Side-chain replacements in an antibody Fv designed against TonB

The target is the energy transducer TonB from Rhodospirillaceae, or possibly a single domain of it: MIRSCARPPYPEGARHRGETGTVILNLKIDASGRLVDRAVVVSSGHARLDTAALNGLARCRFAPATRNGVPEPGWVKLRYVWTLD

The starting binder is an antibody Fv: VH: DVQLQESGPSLVKPSQTLSLTCSVTGDSVANDFWSWIRKFPGNRLEYMGYVHDEEENHYNPSLKSRISITRDTSKNQYYLDLNSVTTEDTATYYCANIGLEYWGQGTLVTVSA VL: DIVLTQSPATLSVTPGNSVSLSCRASQSVGKMLHWYQQKSHESPRLLIKYASELHSGIPSRFSGSGSGTDFTLSINSVETEDFGMYFCQQSFTKNFTFGGGTKLEIK

Computed backbone of the complex, before any changes:
């Protein structure tokens, strides 16, 4: 679960080209809520958007998974949507 | 370990709705995106779509408004509904997570009069 | 849709020999190409993800290469348990597509 996160900035090259799309990410969160591994599961169709999402979410804090109330490392999948106003 | 198991009827009549259930153990259905895939006679695989919640789903355009994929987090299950079936919908149906890392065993559904 | 074309359709091999299977995409998919094995009466099993990353628990005789439109699955020293169908699949778009498959059979 994302606890707090600023939106990653829209990559300038992608904005200029009108690139949009949905990226689905796999994120490994340690017991302290830190992101320790990440991968793209479904590309937005644009590598620069995918990379920007991965890098932007690396700065976020997450709720760790728990086992009987005890935090533990775990994977979570997350959708990020790149849209232009 | 994440495990998936399909369940539902093996025979459905044309024009009816095909309804299948995927039961998930080893993870909460809320923690992933969940897929349905089917394999036609002749070894052709077709991705049908995925669900996460009511606002985060996707359906293969070839299935248009015939398909619905939903979930129930309290039962840790998700579902396929395919409306108005024809004999061309005869296939083995698989549930899987979105990364296609974990698959159910598959269930053959035959559509015939 | 992105069309994935697999060749050959059937590949006959004597156990112990090495083989390569081809998957070509109708447009670039970057590294978003994955390989699956499916034996008779079984579900697909993920072998290679992101063109070249060996999935956990898969024997090291399997390897993958390629990017963009041309991809190869290699099996070094084929074993009898390797016979079956092999599929490629792209996740470059959310409209996932699969190749038509290559049947690996005993010579």
């Amino acid at each position: 679960m994302i606890r707090s996160c600023a939106r990653p900035p829209y990559p300038e090259g992608a904005r200029h080209r009108g690139e949009t799309g949905t990226v689905i990410l796999n994120l490994k969160i340690d017991a302290s809520g830190r992101l320790v591994d990440r991968a793209v599961v479904v590309s937005s169709g644009h590598a620069r958007l995918d990379t920007a999402a991965l890098n932007g979410l690396a700065r976020c804090r997450f709720a760790p998974a728990t086992r009987n109330g005890v935090p533990e490392p775990g994977w979570v999948k997350l959708r990020y949507v790149w849209t232009l106003d | 370990d994440v495990q998936l198991q399909e369940s539902g009827p093996s025979l459905v009549k044309p024009s009816q709705t095909l309804s299948l259930t995927c039961s998930v153990t080893g993870d909460s259905v809320a923690n992933d995106f969940w897929s349905w895939i089917r394999k036609f006679p002749g070894n052709r695989l077709e991705y049908m779509g995925y669900v996460h919640d009511e606002e985060e789903n996707h359906y293969n355009p070839s299935l248009k408004s015939r398909i619905s994929i939903t979930r129930d987090t309290s039962k840790n299950q998700y579902y396929l509904d395919l409306n108005s079936v024809t004999t061309e919908d005869t296939a083995t149906y698989y549930c899987a997570n979105i990364g296609l890392e974990y698959w159910g065993q598959g269930t053959l559904v035959t559509v015939s009069a | 849709d992105i069309v994935l074309t697999q060749s050959p359709a059937t590949l006959s091999v004597t156990p112990g020999n090495s083989v390569s299977l081809s998957c070509r995409a109708s447009q670039s998919v970057g590294k978003m190409l994955h390989w699956y094995q499916q034996k008779s009466h079984e579900s697909p099993r993920l072998l290679i993800k992101y063109a070249s990353e060996l999935h956990s628990g898969i024997p090291s005789r399997f390897s993958g290469s390629g990017s963009g439109t041309d991809f190869t699955l290699s099996i070094n020293s084929v074993e009898t348990e390797d016979f079956g169908m092999y599929f490629c699949q792209q996740s470059f778009t959310k409209n996932f597509t699969f190749g038509g498959g290559t049947k690996l059979e005993i010579k």

The site comprises strand residues of the target, including Ile24, Val40 to Val42, Lys77 and Arg79, and the loop from Ser43 to Gly45. Initially, heavy-chain Asp32 and Glu101 form salt bridges with target Lys77, while heavy-chain Phe33, Tyr50 and Ile98 together cover target Ile24, Val42, Lys77 and Leu78. The light chain lies along target Val40 to Gly45 and hydrogen-bonds to its backbone.

All structures and outcomes here come from computation rather than experiment. Numbering is sequential along each chain and follows no antibody scheme. Each mutant is made from, and compared with, the baseline, meaning the best design so far.

1. Light-chain p.Phe92Ser comes out behind in the prediction and is not kept. Phe92, in CDR-L3, rests against Gly45 of the target loop. A flat ring suits the exposed backbone of a glycine, and serine may be too small to cover it, but the mutant cannot be placed reliably enough to check this.

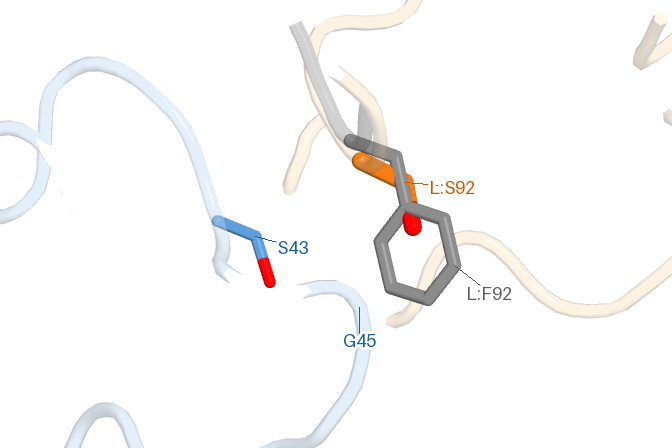
Light-chain p.Phe92Ser, with the old side chain in gray, the new one in orange, and target Ser43 and Gly45 in blue. These views use one predicted model apiece and draw its polar contacts as dashes; the text follows the consensus of the predictions, so the two can differ.

2. With heavy-chain p.Glu56Gln the modelled interface improves, and this mutant becomes the baseline. Both side chains lie against target Arg79 from CDR-H2, so that contact does not require a negative charge. Elsewhere, light-chain Phe92 gains a backbone-to-backbone hydrogen bond with target Gly45, suggesting that the benefit comes from a subtle resettling of the Fv.

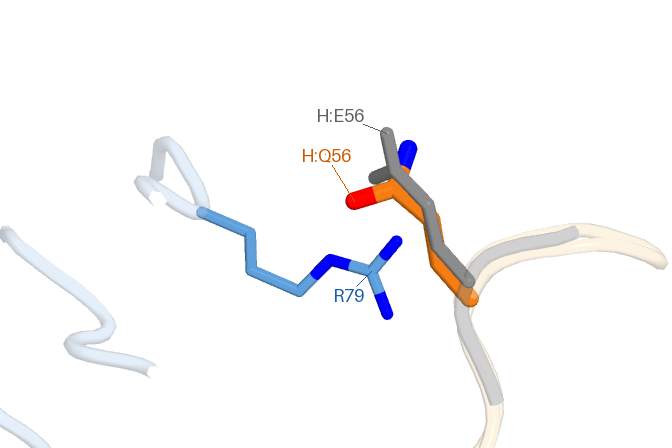
Heavy-chain p.Glu56Gln beside target Arg79.

3. Heavy-chain p.Ile98Phe is predicted to bind much more weakly, so isoleucine stays. This CDR-H3 residue sits against target Val42 and Lys77, whereas the mutant has no dependable binding pose. A larger, rigid ring probably does not fit the space that the branched aliphatic side chain fills.

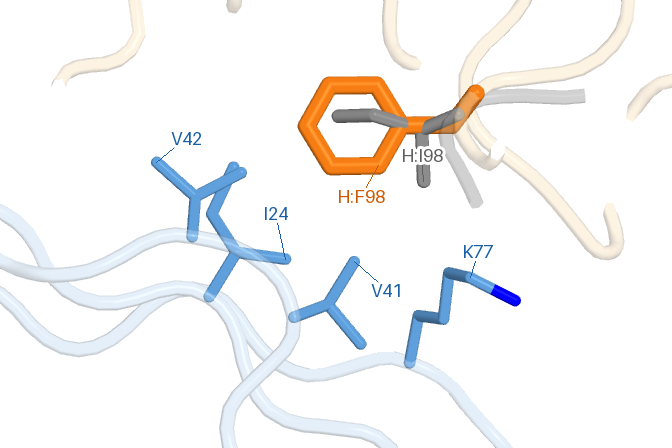
Heavy-chain p.Ile98Phe among target Ile24, Val41, Val42 and Lys77.

4. Heavy-chain p.Gly99Lys falls far behind in the prediction and is discarded. Gly99, also in CDR-H3, only grazes target Val41, and the mutant's placement is uncertain. There may be little room for a long side chain here, and a positive charge near target Lys77 could add repulsion.

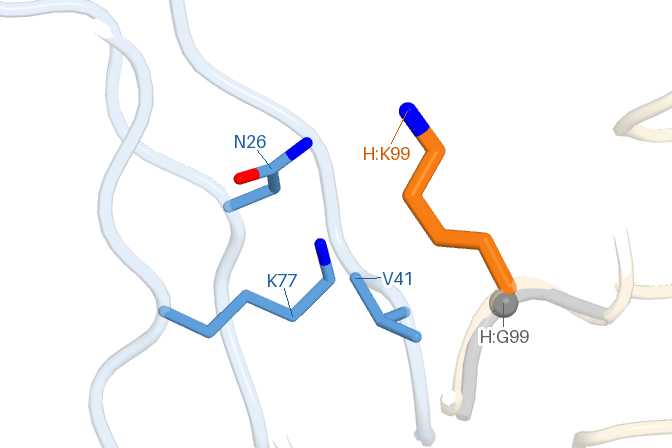
Heavy-chain p.Gly99Lys laid onto the earlier design's pose, with target Asn26, Val41 and Lys77.

5. Heavy-chain p.Asp32Gln is predicted to diminish binding sharply, and the baseline stands. Asp32, in CDR-H1, lies against target Lys77 and forms a salt bridge with it, which a neutral amide cannot do. Losing that charge pair may be costly in this particular background, although without a trustworthy pose for the mutant the size of the drop is unexplained.

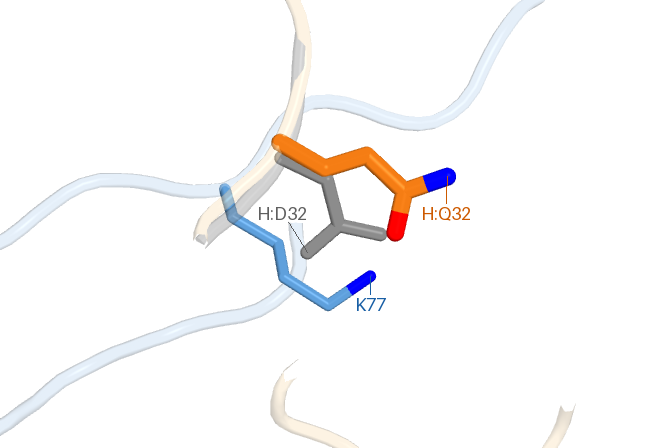
Heavy-chain p.Asp32Gln laid onto the earlier design's pose, with target Lys77.

6. The modelled interface deteriorates with heavy-chain p.Asn31Phe, which is set aside. Asn31, in CDR-H1, makes only glancing contact with target Lys77. The mutant docks differently, with Phe31 against target Glu12 and Gly13 and a hydrogen bond joining its backbone to that of Gly13. An exposed aromatic ring may favor another patch at the expense of the original site.

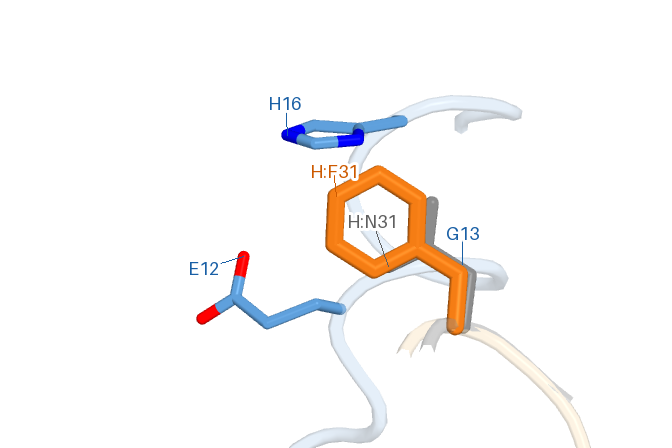
Heavy-chain p.Asn31Phe near target Glu12, Gly13 and His16, with the old binder laid onto the new pose.

7. Light-chain p.Ser91Gly is predicted to bind more weakly and is not retained. In CDR-L3, Ser91 hydrogen-bonds through its hydroxyl to the backbone of target Val41, and through its own backbone to that of target Ser43. Glycine preserves only the latter bond. The missing side-chain bond is the likely cost, perhaps together with greater loop flexibility.

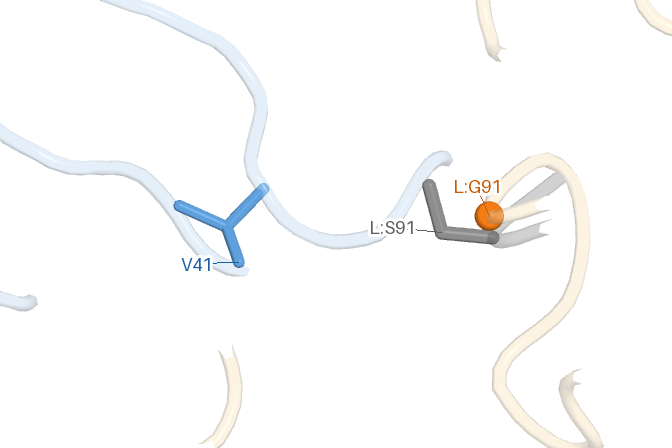
Light-chain p.Ser91Gly next to target Val41.

8. Light-chain p.Phe92His comes out ahead in the prediction and joins heavy-chain Gln56 in the baseline. Histidine keeps both the packing and the backbone hydrogen bond with target Gly45, and its backbone now also bonds to target Ser43. The smaller, more polar ring seems to cover the loop adequately, but since the added bond involves the main chain, any contribution from the imidazole may be indirect.

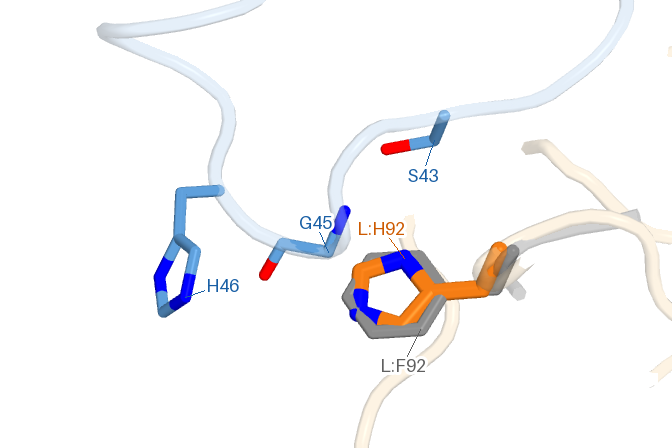
Light-chain p.Phe92His with target Ser43, Gly45 and His46.

9. Light-chain p.Lys94Glu is predicted to boost binding and is carried forward. Lys94, in CDR-L3, merely brushes target Thr22, Val42 and Ser43, whereas glutamate settles against Thr22. Target Arg79 also changes partners, gaining a hydrogen bond from heavy-chain Tyr50 and losing one with the backbone of heavy-chain Glu55. The charge reversal plausibly suits a site bearing Lys77 and Arg79, although Glu94 itself forms no salt bridge with the target.

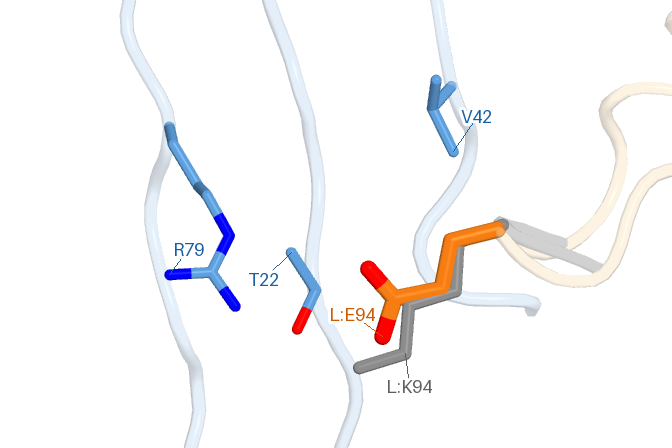
Light-chain p.Lys94Glu with target Thr22, Val42 and Arg79.

10. Light-chain p.His92Phe leaves the prediction essentially unchanged, and histidine remains in the baseline. The restored phenylalanine makes the same contacts with target Ser43 and Gly45, including the backbone bond to Ser43 that it previously lacked. That bond is therefore not specific to histidine, and with light-chain Glu94 present either ring appears to serve.

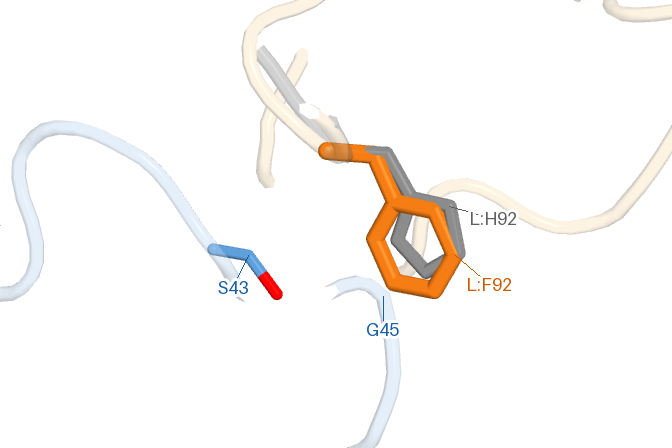
Light-chain p.His92Phe beside target Ser43 and Gly45.

11. Heavy-chain p.Asp32Gly comes out behind in the prediction, so aspartate is kept. The salt bridge and packing with target Lys77 disappear, and glycine finds no lasting contact in their place. Light-chain Tyr50 also loses its packing against target Val40. The simplest reading is that this position benefits from a side chain able to reach the lysine.

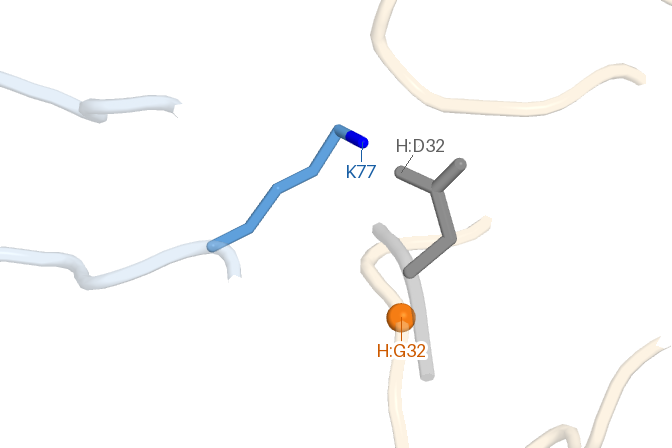
Heavy-chain p.Asp32Gly next to target Lys77.

12. Heavy-chain p.Glu55Arg is predicted to bind about as well as the baseline and is not adopted. Whether glutamate or arginine, this CDR-H2 residue scarcely reaches target Arg79. Its tolerance of a full charge reversal suggests that the side chain lies outside the working interface.

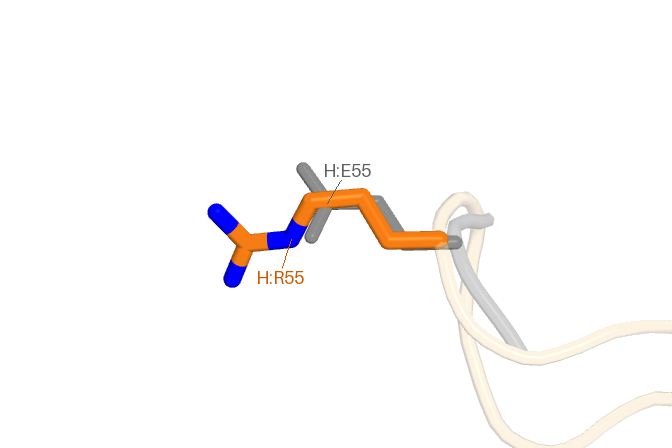
Heavy-chain p.Glu55Arg, with no target residue close enough to be drawn.

13. With heavy-chain p.Gln56Leu the modelled interface deteriorates severely, and glutamine stays. The contact with target Arg79 gives way to a different pose, in which leucine lies against target Asn55. Since glutamate and glutamine both sit against Arg79, a polar tip may be what suits the surroundings of its guanidinium group.

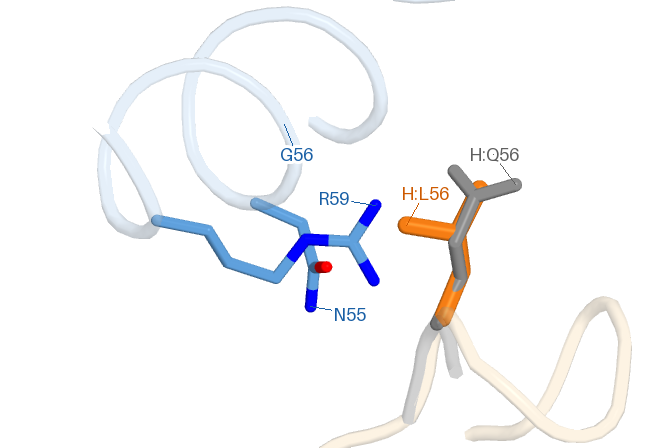
Heavy-chain p.Gln56Leu near target Asn55, Gly56 and Arg59, with the old binder laid onto the new pose.

14. Light-chain p.Phe96Tyr comes out roughly level in the prediction, leaving the baseline as it is. Phe96, in CDR-L3, makes a hydrophobic contact with target Val42. The mutant takes a different pose, in which tyrosine has no consistent partner on the target. The contacts do not explain the even result, which is no evidence that the two rings are interchangeable in the original pose.

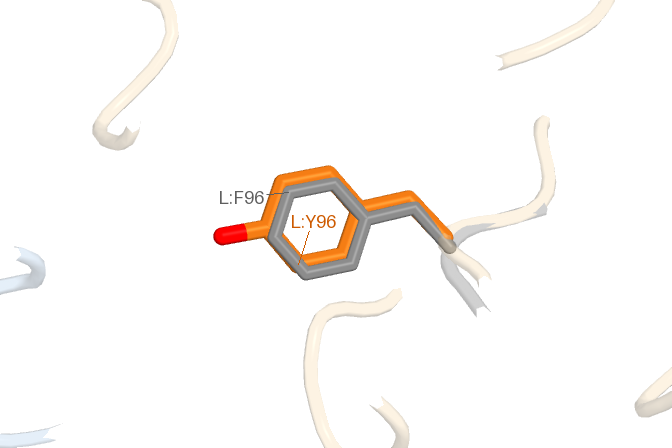
Light-chain p.Phe96Tyr, with the old binder laid onto the new pose and no target residue near enough to be drawn.

15. Light-chain p.Ser91Asn makes little difference to predicted binding and is not taken forward. Asparagine reproduces serine's hydrogen bonds to the backbone of target Val41 and Ser43, consistent with a need for a small polar side chain. Elsewhere, light-chain Glu94 gains a hydrogen bond to target Thr22 while light-chain Tyr50 stops packing against target Val40, changes that may offset each other.

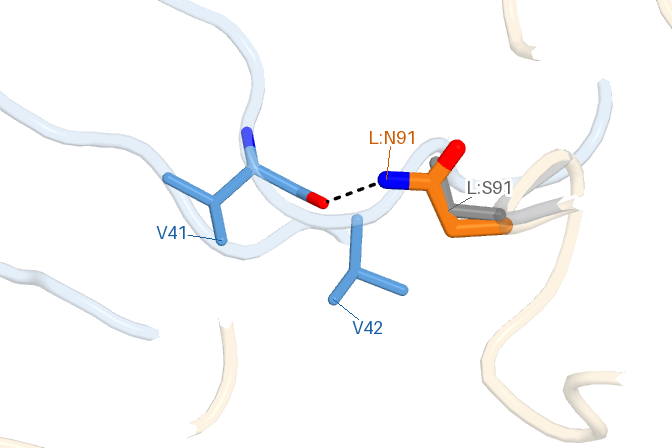
Light-chain p.Ser91Asn beside target Val41 and Val42.

16. Heavy-chain p.Phe33Met is predicted to diminish binding greatly and is discarded. From CDR-H1, the phenylalanine ring spans target Ile24, Lys77 and Arg79. Methionine retains Ile24 and Arg79 but misses Lys77, and heavy-chain Ile98 loses contact with target Val41 and Val42. The rigid ring probably both covers the target strands and braces the neighboring packing, which a flexible side chain does less well.

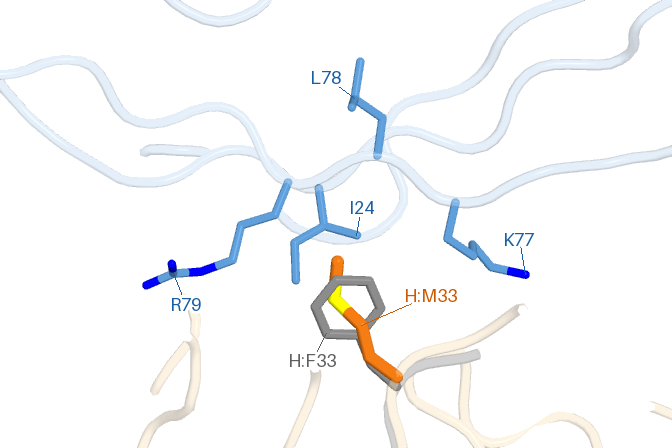
Heavy-chain p.Phe33Met among target Ile24, Lys77, Leu78 and Arg79.

17. Heavy-chain p.Ile98Val comes out far behind in the prediction, so the baseline holds. Isoleucine here touches target Ile24, Val41, Val42 and Lys77, whereas valine, only one carbon smaller, reaches Lys77 alone. Taken with the phenylalanine mutant, this points to a closely fitted hydrophobic space that accepts neither added nor reduced bulk.

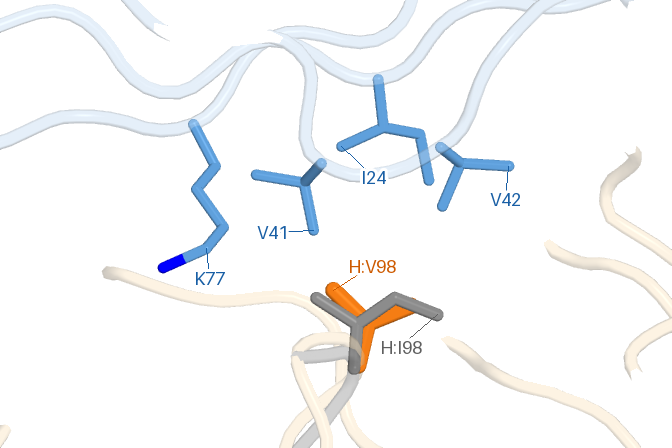
Heavy-chain p.Ile98Val among target Ile24, Val41, Val42 and Lys77.

18. Heavy-chain p.Asp32Gln, made on the present baseline, leaves predicted binding about the same and is not adopted. Glutamine exchanges the salt bridge and packing with target Lys77 for a hydrogen bond to it. The same replacement is very damaging in mutant 5, which lacks light-chain His92 and Glu94. Those replacements may steady the interface enough for a neutral partner to suffice, though their separate roles in this are untested.

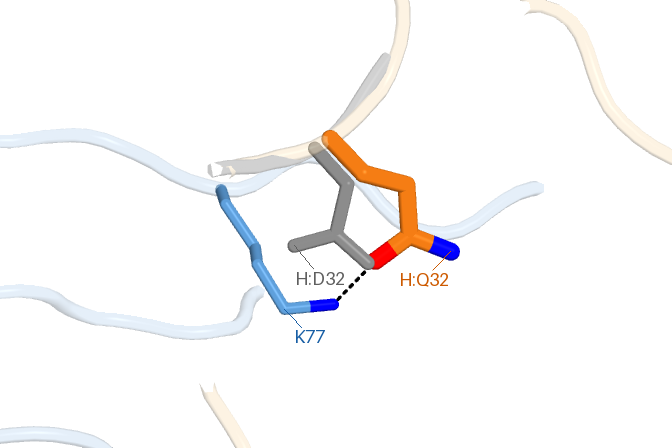
Heavy-chain p.Asp32Gln beside target Lys77.

The best design overall is mutant 9, which carries heavy-chain p.Glu56Gln + light-chain p.Phe92His + light-chain p.Lys94Glu. It is predicted to bind much more tightly than the starting Fv, and its interface is modelled with confidence.

Its sequence is: VH: DVQLQESGPSLVKPSQTLSLTCSVTGDSVANDFWSWIRKFPGNRLEYMGYVHDEEQNHYNPSLKSRISITRDTSKNQYYLDLNSVTTEDTATYYCANIGLEYWGQGTLVTVSA VL: DIVLTQSPATLSVTPGNSVSLSCRASQSVGKMLHWYQQKSHESPRLLIKYASELHSGIPSRFSGSGSGTDFTLSINSVETEDFGMYFCQQSHTENFTFGGGTKLEIK

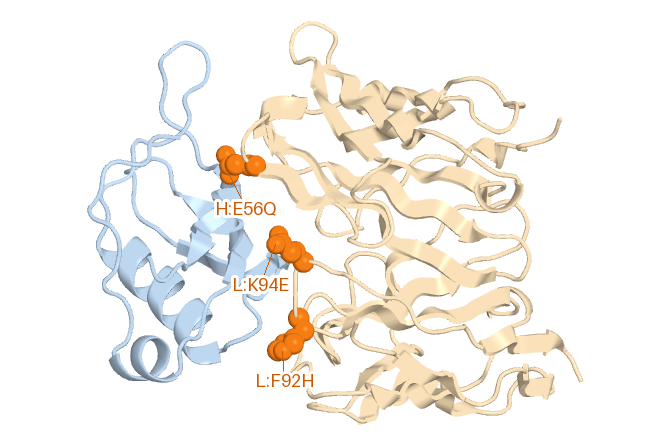
The whole final complex, with the target in pale blue, the binder in pale orange and the side chains that differ from the start as orange spheres.

Against this target, the predictions favor a closely fitted hydrophobic center with polar partners around it. Heavy-chain Phe33 supplies an aromatic ring across target Ile24, Lys77 and Arg79, and heavy-chain Ile98 fits against target Ile24, Val41, Val42 and Lys77. Target Lys77 is most dependably met by aspartate at heavy-chain position 32, with glutamine sufficing only in the improved background. Target Arg79 is well served by heavy-chain Tyr50 and a neutral, polar glutamine at heavy-chain position 56.

On the light chain, the predictions favor serine or asparagine at position 91 to bond with the target backbone, a histidine or phenylalanine ring at 92 over target Gly45, and glutamate rather than lysine at 94, beside target Thr22. Light-chain Met32, Tyr50 and Phe96 complete the cover of target Val40 and Val42, though their individual importance is not established.

The predictions argue against resizing heavy-chain Ile98, trading the ring of heavy-chain Phe33 for methionine, or putting lysine at heavy-chain position 99. They also disfavor glycine at heavy-chain position 32 or light-chain position 91, serine at light-chain position 92, and the hydrophobic replacements at heavy-chain positions 31 and 56, both of which move the modelled Fv into a poorer pose.